A nanobody against an LprI-like protein from Acidobacteriota

The surface covered in this study is made of a long loop near the target's N-terminus, the helix that follows it, and a later helical segment interrupted by a short loop. It belongs to a lysozyme inhibitor LprI-like N-terminal domain-containing protein from Acidobacteriota, and the sequence shown may be just one domain of that protein.

Target: MKLAALFLILFATAAGSSLRQDTQKPDPCAKALSQADMNDCWGREYKAADATLNQVYRQLVSKLDDQEKAQLKEAESAWLKYRDANCEFVADQYKGGTMRPMAHAICLTDMTKNRTAELRIQIEERDR

Starting nanobody (VHH): EVQLVESGGGLVQAGGSLRLSCVASGIKLGTRHIAWYRQPPGNERDWVATIGPEETKSADSVKGRFTVSRDNAKNTLYLQMNSLEPEDTATYYCWDFRSRIWGQGTLVTVSS

In silico complex, binder last:
Amino acid sequence: MKLAALFLILFATAAGSSLRQDTQKPDPCAKALSQADMNDCWGREYKAADATLNQVYRQLVSKLDDQEKAQLKEAESAWLKYRDANCEFVADQYKGGTMRPMAHAICLTDMTKNRTAELRIQIEERDR
Amino acid sequence: EVQLVESGGGLVQAGGSLRLSCVASGIKLGTRHIAWYRQPPGNERDWVATIGPEETKSADSVKGRFTVSRDNAKNTLYLQMNSLEPEDTATYYCWDFRSRIWGQGTLVTVSS
């Protein structure tokens, strides 16, 4: 008389989108194991970051009129003073210790890379 | 969220041994460089030992006495401290190089 239909329910659970982990920056000093090696590596990283900032700063200046150049120079001068003062404050948690140079260079590197990114945004705005 | 939690500190007689643990969450230790640092009372935080994915290195002041190792299944870093001296008295911290996160520290006191 009546046979009930059998269920084939394939539950495709929605694979949770893999939680997107924000990509962390590579550790450029991953092979530096001792404190001395870490200090040296981060010192070089800072020098490279500072050189890149100066290159990007000059690129931005090349797109500016005289009033804009003066405004940027004032802003950058203030930012440099802030960077230096802030990283002395951060590094002085470790004053007198062998870790201080590493902590100082990491702070300088991070702030300098962030500033470079801000200046690149200004370049992009002017290229539109 | 990255967290590092140290434990295993305590009071020990000179010549004794302790094993410190650093349990990590939010990272996988097998892919990281993690270090032990120590801060003696009233003094600076100094490097003790580093473990990377394939290698380890220790400060000269502790070589032959301290061994760093890890258990990836437990996501835990260890510091085995042998032949302890009063000069080893300090708060011991673990530190993740990439995230720059410190643990809260665990105090080791070595009495003479």

Residues are numbered sequentially along each chain, not by an antibody scheme. Every structure and every statement about binding comes from computation, not measurement. Each round makes replacements in the template, the best design so far. The first template is the starting nanobody, which has no reliably modelled position on the target.

Round 1. With T50I/T56A, both in CDR2, the binder is predicted to bind more weakly than the template. Each replacement removes a hydroxyl, but neither design settles into a credible complex, so no contact accounts for the loss. The template stands.

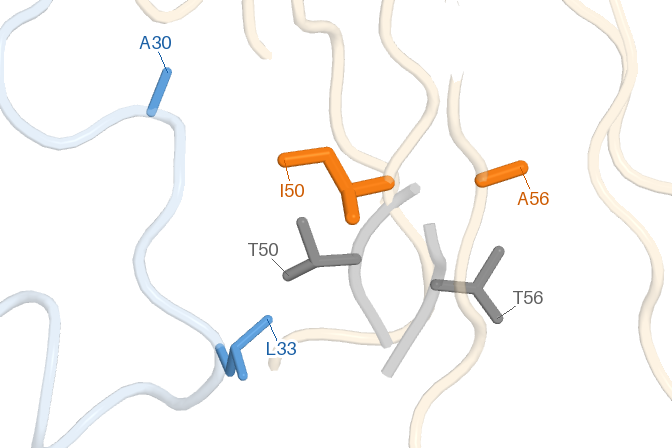
T50I/T56A near the target's A30 and L33, with old side chains in gray, new ones in orange and target residues in blue. Only one of the repeated predictions is pictured each time, with dashes for its possible hydrogen bonds; some don't hold up in repeat predictions, and the text doesn't count them.

Round 2. Were the binder to take on T50F, the predicted result would be a loss of binding. A small polar side chain in CDR2 becomes a bulky aromatic one. The placement stays uncertain, leaving the cause open, and the replacement is dropped.

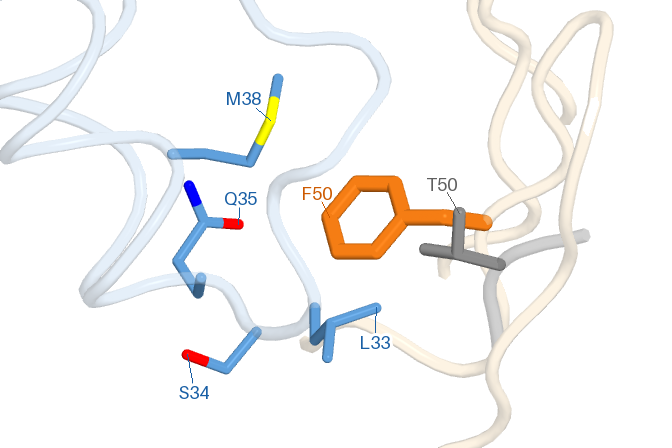
T50F with the target's L33, S34, Q35 and M38.

Round 3. When it comes to T50V/R100K, computed binding gets worse. Valine keeps the shape of the CDR2 threonine without its hydroxyl, while lysine keeps the positive charge in CDR3. There is still no dependable complex in which to separate their effects, and neither is kept.

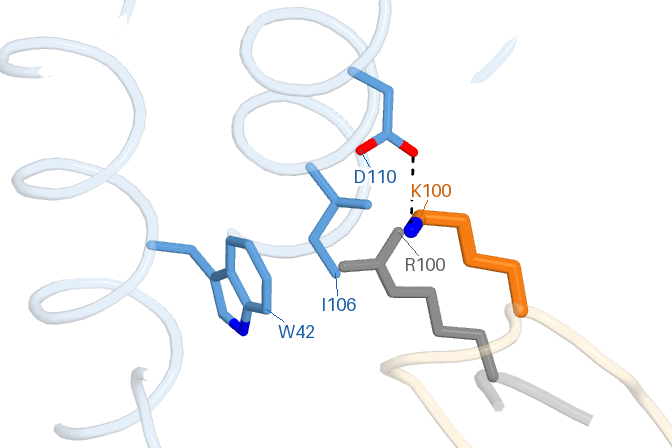
R100K with the target's W42, I106 and D110.

Round 4. For the binder carrying R100E, predicted association is strongly favored over the template. A defined complex now emerges, with this CDR3 glutamate forming a salt bridge to the target's K25. Arginine would be expected to repel that lysine, so the charge reversal plausibly explains the gain, even though E100 also lies near the target's acidic D110. The R100E design becomes the template.

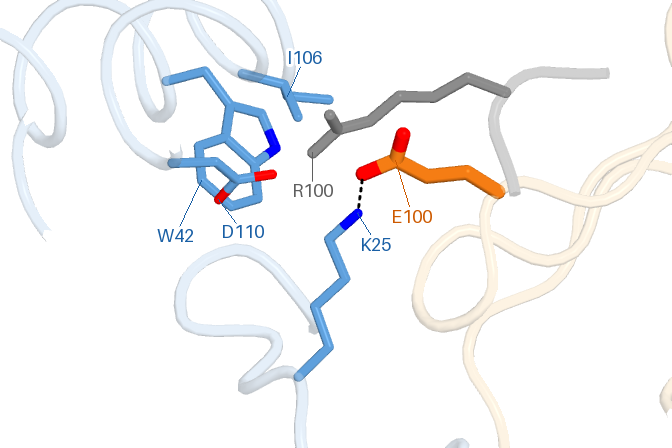
R100E with the target's K25, W42, I106 and D110.

Round 5. Once T50N/K57D is in the sequence, predicted affinity is much lower. In the template's CDR2, T50 lies against the target's L33 and hydrogen-bonds to its backbone, while K57 rests on the target's L33 and S34. The variant has no trustworthy placement. Asparagine may miss the backbone bond, or aspartate may be too short to cover the same surface, but the pair cannot be disentangled. Both are discarded.

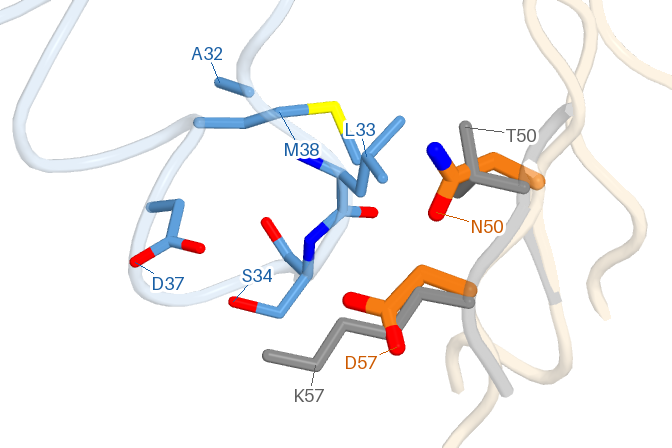
T50N/K57D laid onto the earlier design's pose, with the target's A32, L33, S34, D37 and M38.

Round 6. With R32N/F97L, the binder is expected to bind more weakly than the template. In CDR1, R32 has no lasting contact and N32 only grazes the target's Q24. In CDR3, F97 touches the target's M38 and M102, whereas the smaller leucine keeps only M38. The binder's W95 reaches the target's M102, but its H33 loses a hydrogen bond to the target's D27. Reduced nonpolar coverage is a possible cause, though neither replacement is isolated. The template stays.

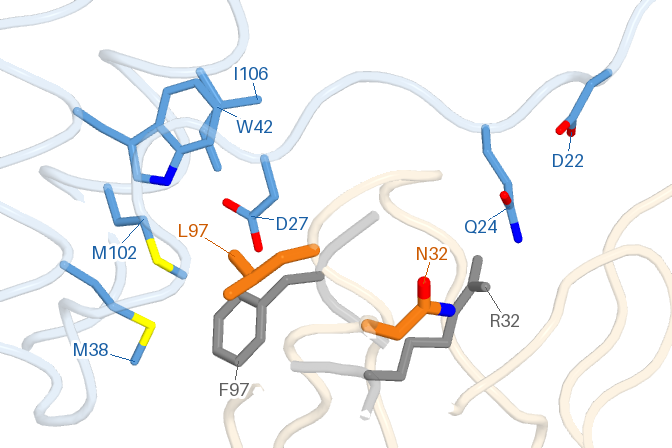
R32N/F97L with the target's D22, Q24, D27, M38, W42, M102 and I106.

Round 7. Were the binder to take on K57R, the result would be a large loss of predicted binding. Lysine lies along the target's L33 and S34, and with arginine the complex can no longer be modelled with assurance. Since the charge is conserved, the fit seems to depend on shape, with the slender lysine suiting a space that the broad guanidinium does not. K57 is retained.

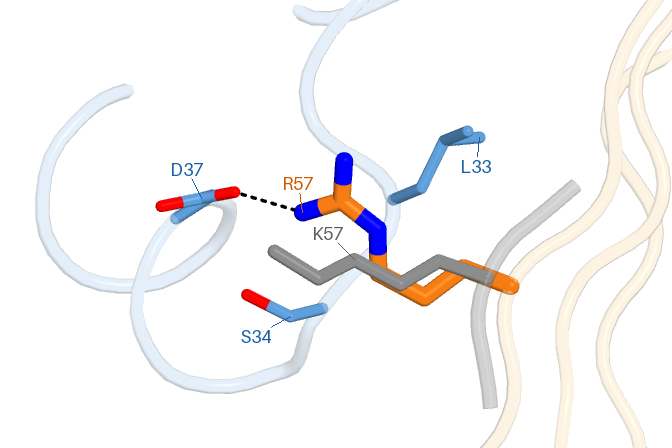
K57R with the target's L33, S34 and D37.

Round 8. As for H33K/E55G, computed binding stays about where it was. In CDR1, H33 hydrogen-bonds to the target's D27 and A32 backbone and touches its A30 and M38. Lysine forms a salt bridge with that D27, bonds to the C29 and A32 backbones, and lies against A30 and L33. In CDR2, position 55 skims the target's L33 as either residue, and P53 loses touch with the target's A30. Gains and losses appear to cancel, and the template is unchanged.

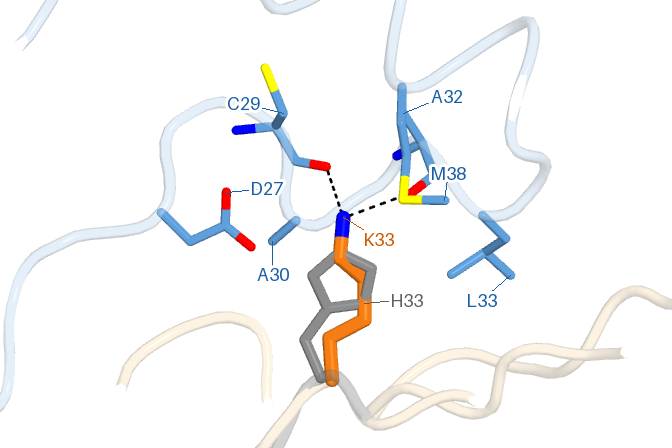
H33K with the target's D27, C29, A30, A32, L33 and M38.

Round 9. For the binder carrying H33K alone, predicted association is on par with the template. Lysine again trades histidine's contacts for bonds to the target's C29 and A32 backbones and contact with A30 and L33, this time without the salt bridge. The binder's E55 settles against the target's L33, and its P53 again leaves the target's A30. Lysine is thus an even exchange in this setting and is not adopted.

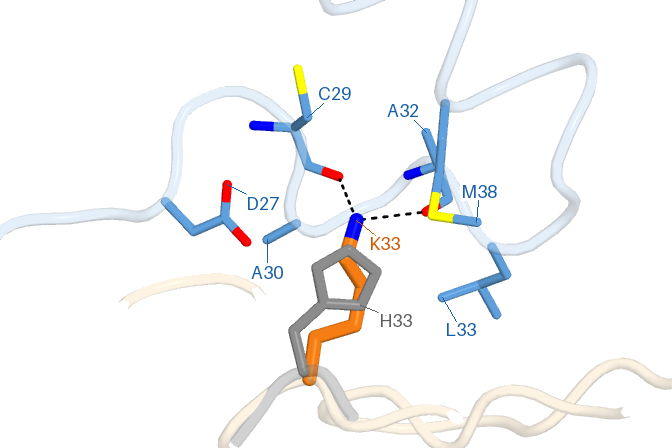
H33K with the target's D27, C29, A30, A32, L33 and M38.

Round 10. Once P53R/W95E is in the sequence, expected affinity is far lower. In the template, P53 of CDR2 sits on the target's A30 and W95 of CDR3 brushes the target's M99. The variant finds no convincing position. Both replacements put a charge beside a nonpolar partner, and either could also disturb the nanobody's own shape. Neither is carried forward.

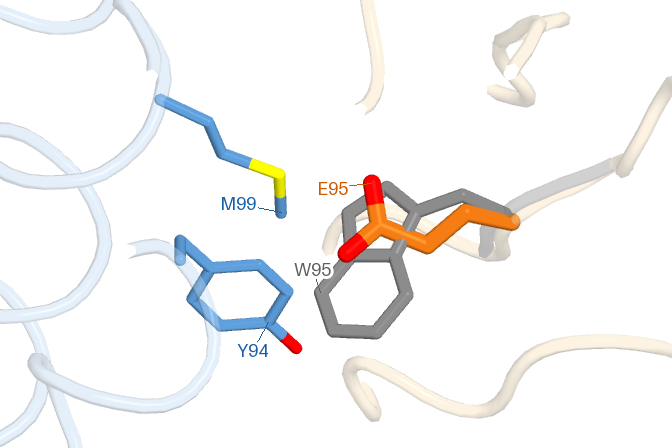
W95E laid onto the earlier design's pose, with the target's Y94 and M99.

Round 11. With F97Y, the binder is predicted to bind much more weakly than the template. Phenylalanine lies against the target's M38 and M102, and adding a hydroxyl leaves the whole placement in doubt. A likely reading is that the polar tip is crowded or lacks a hydrogen-bond partner among the methionines. F97 stays.

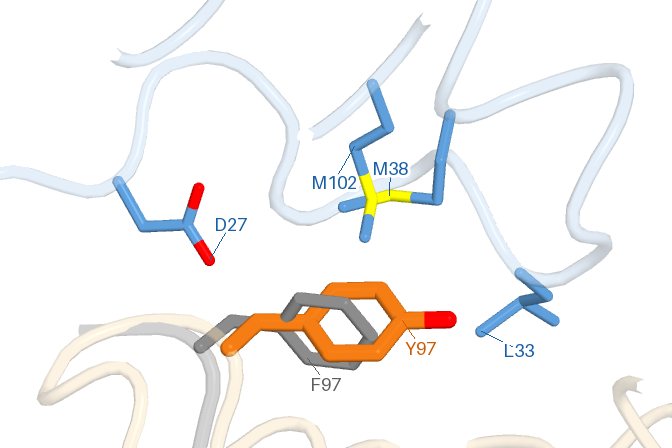
F97Y with the target's D27, L33, M38 and M102.

Round 12. Were the binder to take on S99V/I101F, the result would be a large improvement in predicted binding. Neither original CDR3 residue has a persistent contact; V99 still has none, and F101 only skims the target's L19 and Q21. More happens elsewhere. The binder's V2 gains a backbone hydrogen bond to the target's Q21, its I27 meets the target's T23, and its W95 meets the target's M102. Meanwhile its F97 leaves the target's M38 and M102, and its H33 loses the bond to the target's D27. The direct contacts explain little, so the pair may act by reshaping CDR3. Both enter the template.

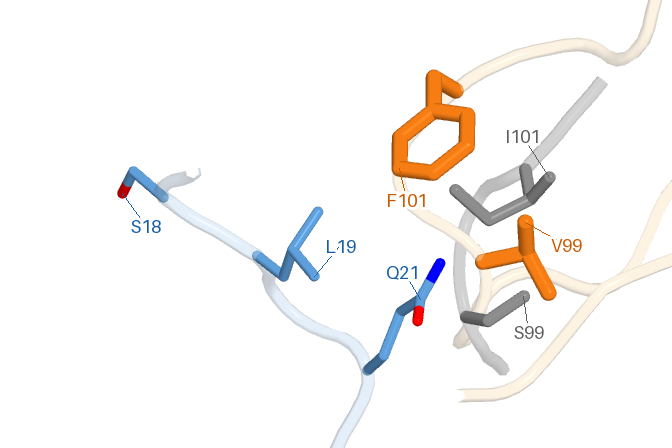
S99V/I101F with the target's S18, L19 and Q21.

Round 13. When it comes to R32W/H33K, computed binding gets better. The binder's R32 gives up a hydrogen bond to the target's T23 backbone, and W32 makes only light contact with the target's Q24. K33 lets go of the target's M38 but forms a salt bridge with its D27, bonds to its C29 and A32 backbones, and lies against its A30 and L33. The binder's E55 also gains the target's L33.

There are costs: the binder's R98 loses its own salt bridge to the target's D27, its D96 comes close to that like charge, and its V2 and I27 lose their recent contacts. Because H33K alone is neutral in round 9, the gain may depend on W32 or on the altered CDR3. Both replacements join the template.

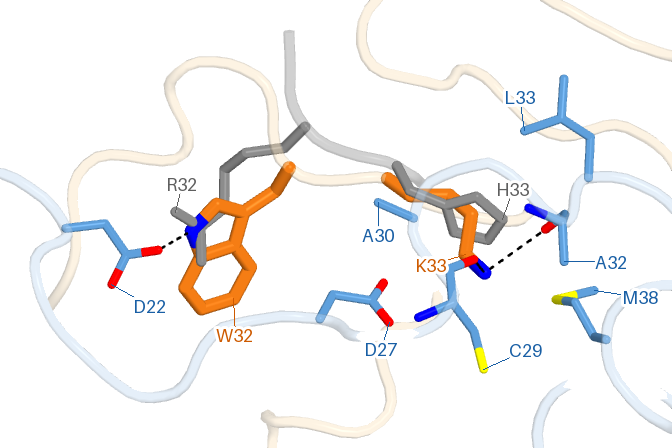
R32W/H33K with the target's D22, D27, C29, A30, A32, L33 and M38.

Round 14. For the binder carrying K33W, predicted association is heavily disfavored relative to the template. Lysine engages the target's D27 and the neighboring loop backbone, while tryptophan yields no reliable complex. Since histidine also serves here, the trouble is probably the bulk of the indole and its poor fit to these polar partners, more than the lost charge alone. K33 remains.

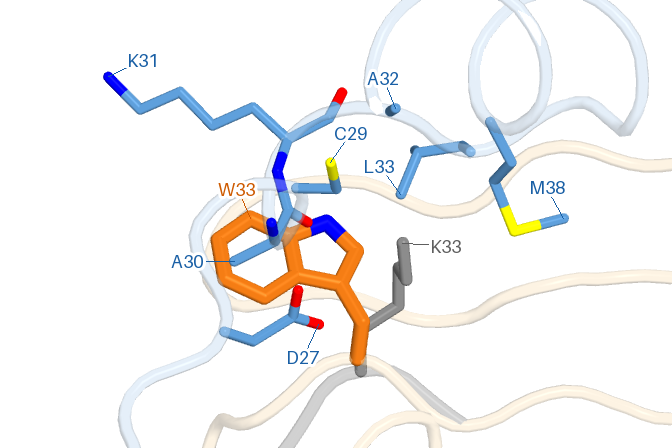
K33W laid onto the earlier design's pose, with the target's D27, C29, A30, K31, A32, L33 and M38.

Round 15. Once I27T is in the sequence, predicted affinity is much lower. This CDR1 position trades packing against the target's Q24 for a hydrogen bond to it, and the binder shifts. Its P53 and W95 lose the target's A30 and M102, respectively, while its F97 returns to the target's M38 and M102. Its D96 moves away from the target's D27, but its E100 approaches the target's D110. The new bond apparently cannot pay for the rearrangement, and I27 is kept.

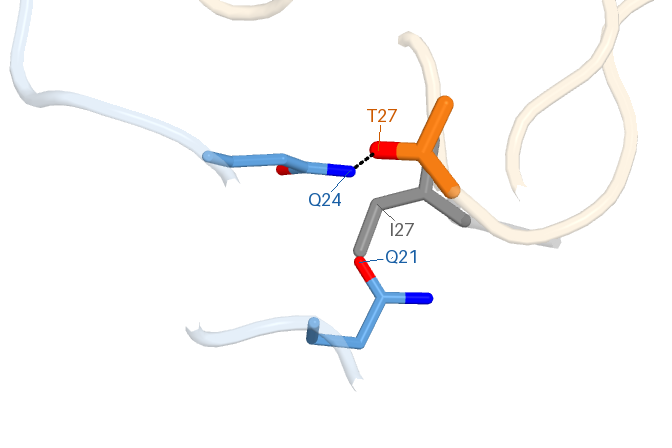
I27T with the target's Q21 and Q24, the old binder laid onto the new pose.

Round 16. With G52S/R98K, the binder is expected to bind far more weakly than the template. Position 52 in CDR2 only brushes the target's L33 either way. In CDR3, R98 lies along the target's K25 and bonds to its backbone, whereas lysine bonds to the Q24 backbone and touches both residues. The binder shifts, with the same changes at its P53, W95, D96 and F97 as in round 15. Either the moved hydrogen bond or the lost flexibility of glycine could be responsible. The template stands.

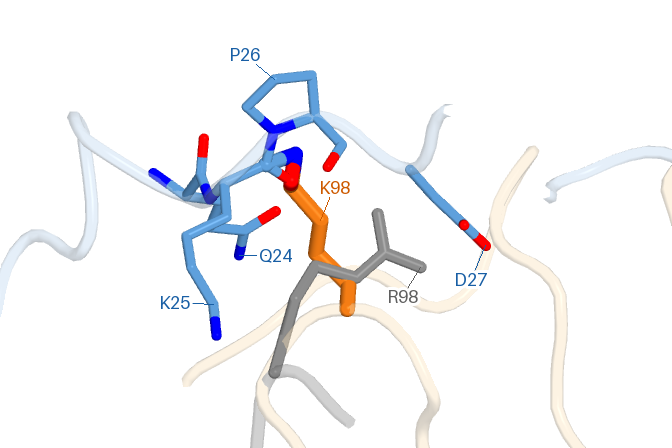
R98K with the target's Q24, K25, P26 and D27, the old binder laid onto the new pose.

Round 17. Were the binder to take on I27K/D96N, there would be essentially no change in predicted binding. K27 only grazes the target's T23 and Q24, and N96 removes a negative charge from beside the target's D27 without forming a steady contact. The binder's V2 regains its bond to the target's Q21, and its R98 meets the target's T23. However, its K33 loses the salt bridge, and its K33 and E55 both leave the target's L33. Any relief from repulsion seems to be offset, so neither replacement is kept.

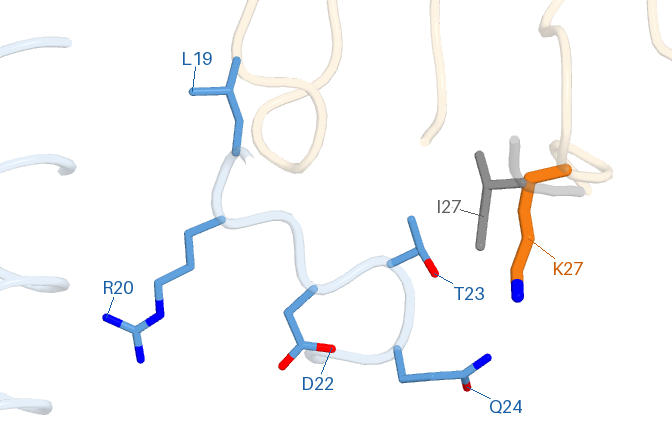
I27K with the target's L19, R20, D22, T23 and Q24.

The best design is the template from round 13, carrying R32W/H33K/S99V/R100E/I101F. Its interface is modelled with confidence, and its predicted binding is far better than that of the starting nanobody.

Final sequence: EVQLVESGGGLVQAGGSLRLSCVASGIKLGTWKIAWYRQPPGNERDWVATIGPEETKSADSVKGRFTVSRDNAKNTLYLQMNSLEPEDTATYYCWDFRVEFWGQGTLVTVSS

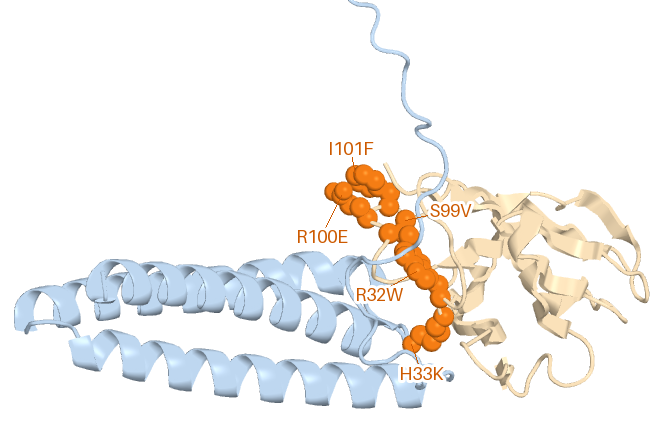
The whole final complex, with the target in pale blue, the binder in pale orange and side chains that differ from the start as orange spheres.

Along the target's long loop, the predictions favor side chains that meet backbone as well as surface. Binder position 33 suits lysine, or histidine in earlier templates, facing the target's D27 to L33. The binder's R98 bonds to the target's K25 backbone, and its I27 rests on the target's Q24. In CDR2, the small hydroxyl-bearing T50 and slender K57 hold the target's L33, supported by E55, while P53 covers the target's A30.

Toward the helices, the predictions favor aromatic residues. The binder's W95 covers the target's M99, M102 and I106, and its F97 ends up against the target's K25, D27 and W42. Framework residues, never varied here, complete the interface: the binder's Y37 and W102 hydrogen-bond to the target's Q35 and Y94, respectively, its W47 meets the target's S34 and Q35, and its E44 meets the target's G96 and G97. CDR3 does best with glutamate at 100, although the early salt bridge is not among the final contacts, and with V99 and F101 together.

The replacements to avoid, on these predictions, are bulky aromatics at binder positions 33 and 50, arginine at 57, tyrosine at 97 and threonine at 27. Even a similar side chain or an added hydrogen bond can cost predicted affinity here when it unsettles the way the whole nanobody sits.